A nanobody against a bacterial WbqC family protein, round by round

The starting design is a 126-residue nanobody that rests all three of its CDR loops on a patch of helices and loops in its target, a bacterial WbqC family protein. All structures and binding effects described here are computed, not measured.

The target sequence: MKRIACHQPNFFPHLGFFRKLLMADVFVILDDVQFSRRSYTQRTLIKIQHTGKWLTVPVIKKGKYYQKIADVRIDNTRHWKKDHLMTFYYHYRAADYFDEIYPLLKDVYSEDFEFLMDFNMKGIRMIMSYLGIDKEFILSSELGIDKKGSEKILGIVKSLGGSVYVSGRGGSAYLVEEDFEREGIRIEFYPYPEPYPQLGFGFIKGLSIVDALFNIGMDTRRLIEP

The starting nanobody: EVQLVESGGGLVQAGDSLRLSCTASGRTSNVRNQAWFRQAPGKEREFVSVIRWLLGRTDYADSVRGRFSISADSAKNTVYLQMNSLKPEDTAVYYCAVSSGPLGRLWRQPEGYDHWGQGTQVTVSS

This is the structural model for those sequences.
């Protein structure tokens, strides 16, 4: 049984991304799908006291109505790296693992990036390294699947000889399950991660994994294990 | 733009080792693949090894796997090819190449690279 998962190369993704990564035998980065503004590829959610705050990477959009994620350029005329690091410092300095995690974030930001995906992938690899995750990635553009949506996902799974597609709960909104069944491929959905301690008041779902890293460090690995 | 300078080539005997260097100057950010190719007389330029920076991975042609090792020193903007257990069939001009932007599936082919060095000669005598 060979498990395939796919995901956009998101900016400091939430816990579900990394759970999906651990569940898959092969993980495919969707670099050749359409970029959506204000998506989790461009922004991520962090916690400010009792509310969420969007942290956004500014992108160049002039004259680019339809572009693949791999082609999206960062607007480096904005001081976004400094603004992000200041935001992490002020709002997470009280977290138990701040001194361990903050230097790792500074390292991710220390390099100049022209493309959004390159920055996002450095962030994903830093988190993988910290959590001890060793997983090979494939870029969807390398597979030559000229399809969109559910058909693209099915084509990817078939091209890799997969028998199981690992999906978050949101996949039910766009995956055509009967097409997978016709090909003998099962779709496996995973449960939402359990809560963990957060700064401030209450618990907010859907935050960047960085929130968990700041608050519970390596114990974050427990939250993402299947 | 990016300028690439190879060095470290020479004449060696079969079984010897040699380390090639590729030093990059100019804008080096956003290089996605950094590779070595080689071209023997009368043959087409062939893939040898690559660092795929997006994925944090390296790869090798089957003919050199286990004998050659690619590595980098980012502080010096330099990529190395350590060539061990050299054979006469490794004789070629070795080229350093980089690709920037989205190249997709072409990283094993010369067409996937937009900047090349001038090459350095490696000759392995029997």
């Amino acid at each position: 049984m060979k498990r395939i998962a796919c995901h956009q190369p998101n900016f400091f993704p939430h816990l579900g991304f990394f759970r999906k990564l651990l569940m898959a035998d092969v993980f495919v980065i969707l670099d050749d799908v359409q970029f959506s503004r204000r998506s989790y590829t461009q922004r991520t959610l962090i916690k400010i006291q009792h509310t969420g705050k969007w942290l956004t990477v500014p992108v160049i959009k002039k004259g680019k109505y339809y572009q693949k994620i791999a082609d999206v350029r960062i607007d480096n005329t904005r001081h976004w790296k400094k603004d992000h690091l200041m935001t992490f410092y002020y709002h997470y300095r009280a977290a138990d693992y701040f001194d361990e995690i903050y230097p790792l974030l500074k390292d991710v930001y220390s390099e100049d990036f022209e493309f959004l995906m390159d920055f996002n992938m450095k962030g994903i690899r830093m988190i993988m390294s910290y959590l001890g995750i060793d997983k090979e990635f494939i870029l969807s553009s390398e597979l030559g699947i000229d399809k969109k949506g559910s058909e693209k996902i099915l084509g990817i799974v078939k091209s890799l000889g997969g028998s199981v597609y690992v999906s978050g709960r949101g996949g039910s909104a766009y995956l055509v399950e009967e097409d997978f069944e016709r090909e003998g491929i099962r779709i496996e959905f995973y449960p939402y991660p359990e809560p963990y301690p957060q700064l401030g008041f209450g618990f907010i779902k859907g935050l960047s994994i960085v929130d968990a890293l700041f608050n519970i460090g390596m114990d974050t690995r427990r939250l993402i294990e299947p | 733009e990016v300028q690439l300078v190879e060095s470290g080539g020479g004449l060696v005997q079969a079984g010897d080792s040699l380390r090639l260097s590729c030093t990059a100057s100019g804008r080096t950010s956003n290089v996605r693949n950094q590779a070595w190719f080689r071209q023997a007389p009368g043959k087409e330029r062939e893939f040898v090894s690559v660092i795929r920076w997006l994925l944090g991975r390296t790869d090798y042609a089957d003919s050199v796997r286990g004998r050659f090792s690619i590595s980098a020193d980012s502080a010096k903007n330099t990529v190395y090819l350590q060539m061990n257990s050299l054979k006469p069939e490794d004789t070629a001009v070795y080229y350093c190449a980089v690709s920037s932007g989205p190249l997709g599936r072409l990283w094993r082919q010369p067409e996937g690279y937009d900047h090349w060095g001038q090459g350095t000669q490696v000759t392995v005598s029997s």

Numbering runs sequentially along each chain and follows no antibody scheme. In CDR1, N30 lies against target E114 and F115, while R32 reaches target A70, F115 and D118. In CDR2, L54 and L55 cover a largely hydrophobic target surface that includes M117, M121, F137 and L139, and the backbones of binder W53 and L54 hydrogen-bond to target R125. Binder R52 forms a salt bridge with target E142, which also meets R105 and W107 of CDR3. Each round is compared with the reference, the best design so far, beginning with this one.

Round 1 makes the binder substitutions L55V, P102L and R108S. L55 lies against target F137 and L139, P102 touches target D71, and R108 has no steady partner. Compared with the reference, the trio is predicted to reduce affinity sharply. The variant cannot be placed on the target with confidence. Shortening a hydrophobic side chain or losing a loop-stiffening proline could be responsible, but the effects cannot be separated.

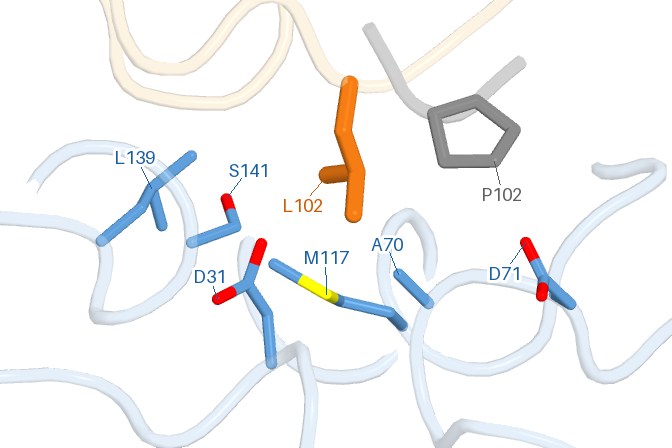
P102L, laid onto the earlier pose near target A70, D71 and M117, with the old side chain gray, the new one orange and target residues blue. The close-ups each come from a single predicted structure, whose polar contacts are dashed; some don't hold up in repeat predictions, and the text doesn't count them.

Round 2 combines R57K, P102Y and G104K. R57 rests on target E136, P102 rests on target D71, and G104 grazes target E142. If you make these substitutions, predicted binding falls steeply. No reliable pose emerges. Both rounds so far put a larger residue at position 102, which may disturb CDR3, though neither tests that alone.

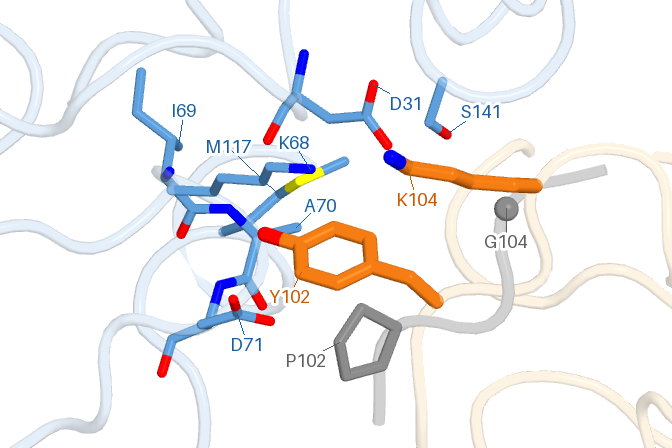
P102Y and G104K, laid onto the earlier pose near target A70, D71 and S141.

Round 3 tries R57Q alone, replacing the CDR2 arginine that lies on target E136. Under this variant, interaction with the target is expected to be favored, and it becomes the reference. Q57 keeps the E136 contact and adds a hydrogen bond to the backbone of target F137. A neutral amide that pairs with backbone apparently serves better here than a positive charge, even beside a glutamate.

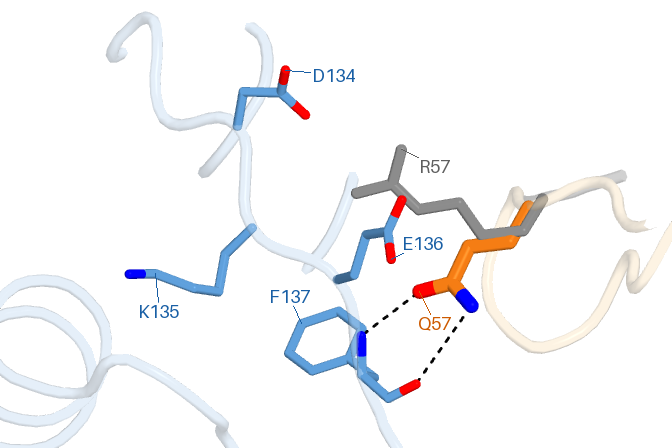
R57Q beside target K135, E136 and F137.

Round 4 makes R32T in CDR1. R32 hydrogen-bonds to the backbone of target A70 and lies against target D118, forming a salt bridge with it. The computed effect on binding is strongly unfavorable. The variant has no dependable placement, and threonine is probably too short, as well as uncharged, to replace either interaction.

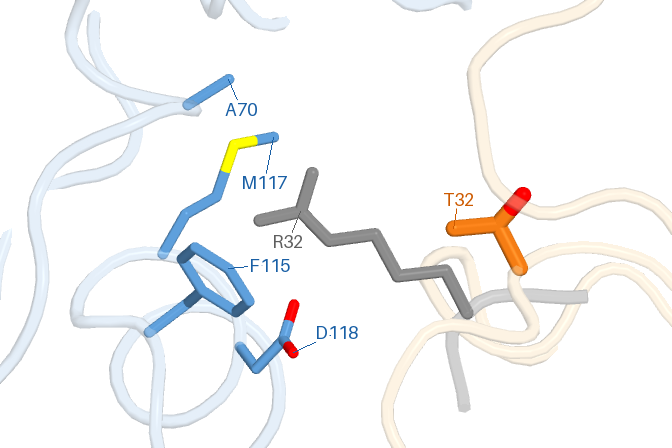
R32T with target A70, F115, M117 and D118.

Round 5 changes every CDR, with N30Y, L54Q and W107R. N30 hydrogen-bonds to target E114, L54 nestles among target M117, D118, M121 and L139, and W107 hydrogen-bonds to target E142. Relative to the reference, this set is predicted to weaken affinity greatly. Its pose is uncertain. A polar glutamine in hydrophobic surroundings is a plausible cause, although the other two substitutions may contribute.

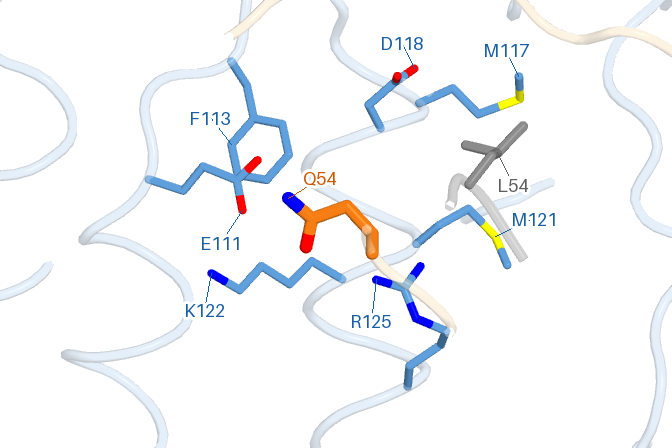
L54Q, laid onto the earlier pose near target M117, D118, M121 and R125.

Round 6 introduces Q34T in CDR1 with Q109V and G112L in CDR3. None of the old residues touches the target steadily. With these changes, modelled binding goes far down. No convincing pose is found, and direct contacts do not explain the loss. These positions may help hold the loops in shape.

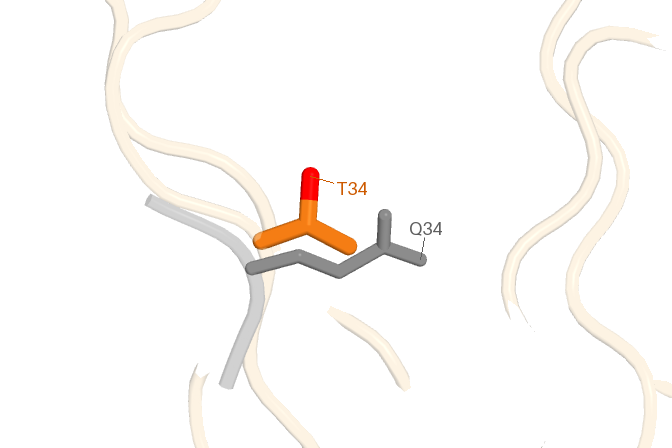
Q34T, with no target residue near enough to draw.

Round 7 makes L54I, at the leucine that contacts target M117, D118, M121 and L139. Under this variant, interaction is predicted to be disfavored. I54 keeps the backbone hydrogen bond to target R125 and most of the packing, but loses target L139, while binder Q57 loses its contact with target E136. Isoleucine branches closer to the backbone than leucine, so shape seems to matter here as well as hydrophobicity.

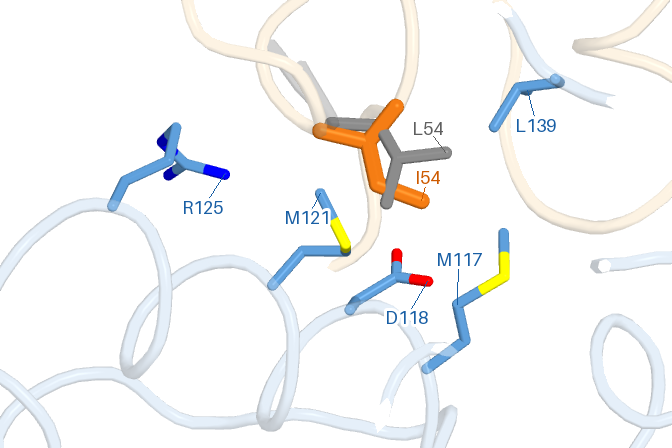
L54I among target M117, D118, M121, R125 and L139.

Round 8 tests G104P, at a CDR3 glycine with no steady contact in the reference. Its predicted effect on binding is unfavorable. P104 only brushes target S141, and binder Q57 loses its hydrogen bond to target F137. In this background, proline may constrain the loop and shift the binder while gaining little contact in return.

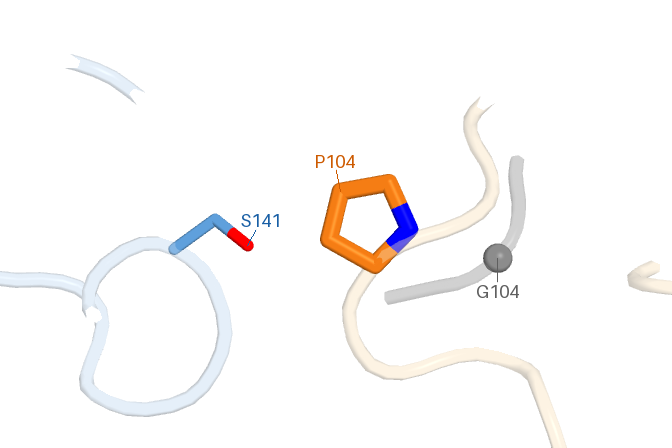
G104P near target S141.

Round 9 makes R105G, removing a CDR3 side chain that lies against target S141 and E142. The substitution is predicted to leave affinity about the same, and the reference stays. G105 has only glancing contact with target L139, S141 and E142, which suggests that the arginine adds little overall.

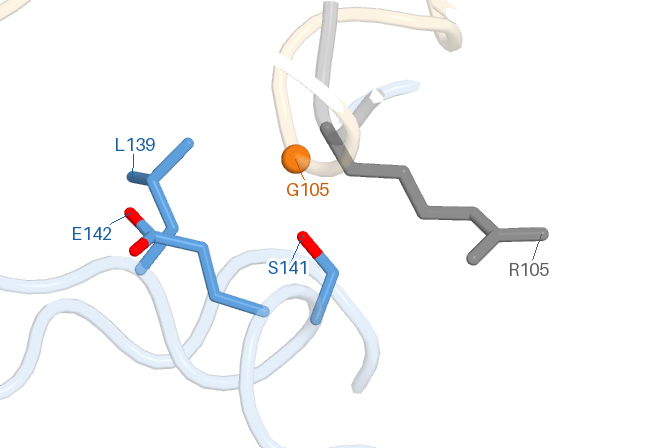
R105G with target L139, S141 and E142.

Round 10 tries R32Y, at the arginine linking target A70 and D118. If you put tyrosine here, predicted binding drops heavily. No trustworthy pose results. Tyrosine offers bulk and a hydroxyl, but these apparently cannot replace the charged group facing D118.

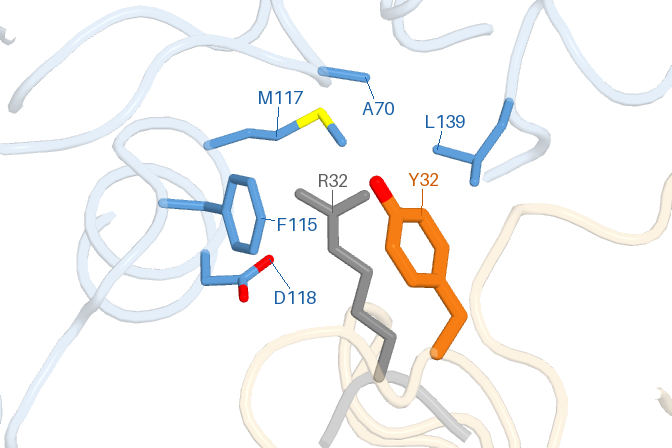
R32Y near target A70, F115, D118 and L139.

Round 11 makes R32K, at that same partner of target A70 and D118. With lysine, interaction is expected to be strongly disfavored. The placement is again unresolved, although the positive charge remains. Taken together, the three replacements suggest that the site needs arginine's reach and its flat guanidinium group, which can engage a carboxylate and a backbone carbonyl at once.

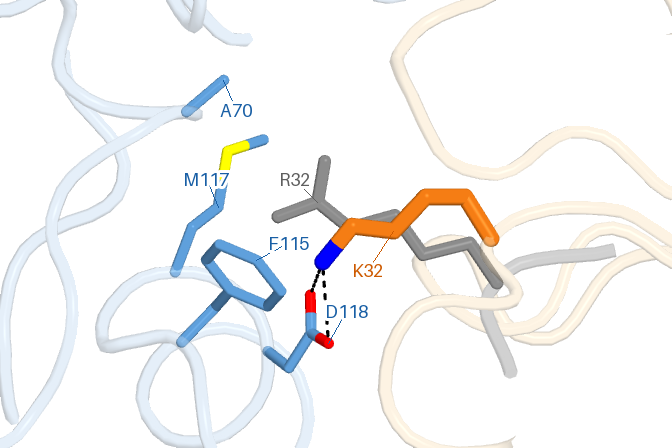
R32K with target A70, F115, M117 and D118.

Round 12 combines N30K, G104P and R105Q. N30 hydrogen-bonds to target E114 and touches F115, G104 has no steady partner, and R105 lies on target S141 and E142. The computed effect on binding is favorable, and all three join Q57 in the new reference. K30 contacts target E111 and F113, forms a salt bridge with E111, and makes a backbone-to-backbone hydrogen bond with target D112. P104 now rests on target L139, and Q105 keeps the arginine's contacts. Lysine plausibly suits this acidic target loop, but no single substitution can take the credit. G104P alone is unfavorable in round 8, so either its effect depends on its companions or they outweigh its cost.

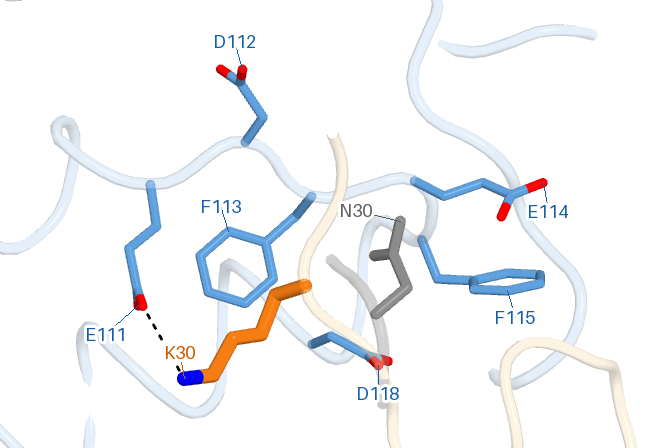
N30K beside target E111, D112, F113 and E114.

Round 13 makes G101K, P104G and W107F in CDR3. G101 skims target F115, P104 sits on target L139, and W107 now only grazes target E142. Against the reference, these are predicted to reduce affinity substantially. F107 contacts E142, but K101 finds no steady partner and G104 loses L139. Also gone are a salt bridge from binder R27 to target E114, the K30 backbone bond to target D112, and the Q105 contact with target S141. Changes in CDR3 thus seem able to unsettle CDR1.

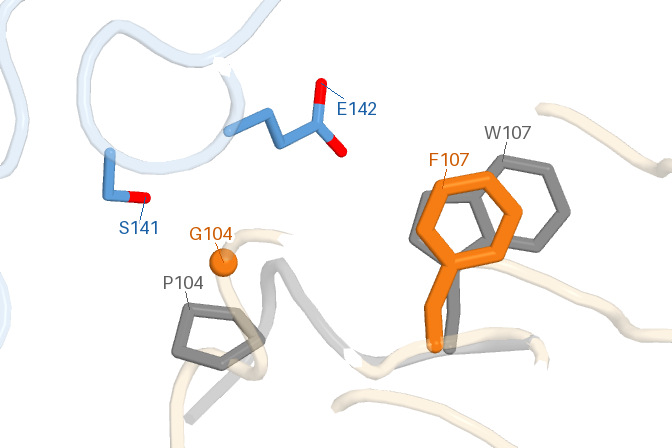
P104G and W107F near target S141 and E142, with the old binder laid onto the new pose.

Round 14 makes K30N, L55V and P104G. K30 engages target E111 through F113, L55 covers target F137 and L139, and P104 also touches L139. If you make all three, modelled binding falls a long way. N30 returns to target E114, giving up the E111 salt bridge, and G104 loses L139, while V55 keeps both partners. Binder Q105 trades its target S141 contact for a hydrogen bond to the E142 backbone. The losses at positions 30 and 104 offer a likely explanation, though a cost from the smaller valine cannot be excluded.

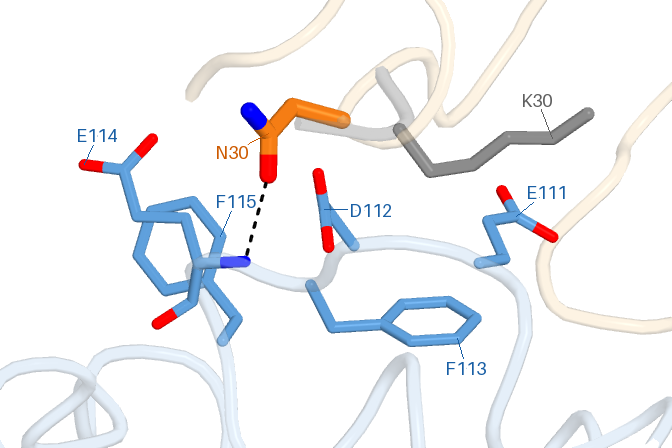
K30N with target E111, D112, F113 and E114.

The best design overall comes from round 12 and carries N30K, R57Q, G104P and R105Q. It is predicted to bind far better than the starting design, with moderate confidence in its modelled interface.

Its sequence: EVQLVESGGGLVQAGDSLRLSCTASGRTSKVRNQAWFRQAPGKEREFVSVIRWLLGQTDYADSVRGRFSISADSAKNTVYLQMNSLKPEDTAVYYCAVSSGPLPQLWRQPEGYDHWGQGTQVTVSS

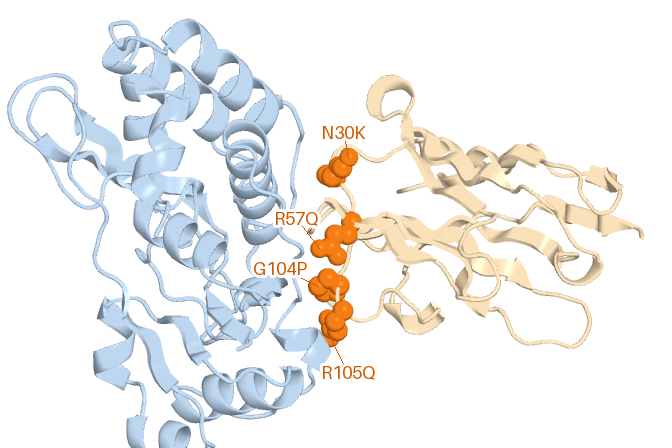
The final complex, with the target pale blue, the binder pale orange and the side chains that differ from the start as orange spheres.

For this target, the predictions favor arginine at binder position 32, spanning target A70 and D118, and leucine at 54, fitted among target M117, M121 and L139. Glutamine at 57 adds a bond to the target backbone. The best design also retains L55 on the hydrophobic patch, the CDR2 backbone bonds to target R125, and R52 paired with target E142. Lysine at 30, facing target E111, is favored as a set with proline at 104 and glutamine at 105, although position 105 alone appears tolerant. The predictions argue against replacing R32, even with lysine, or L54, even with isoleucine. More tentatively, since the evidence comes from combined substitutions, they discourage larger residues at 102, a shorter one at 55, and changing 34, 109 and 112 together.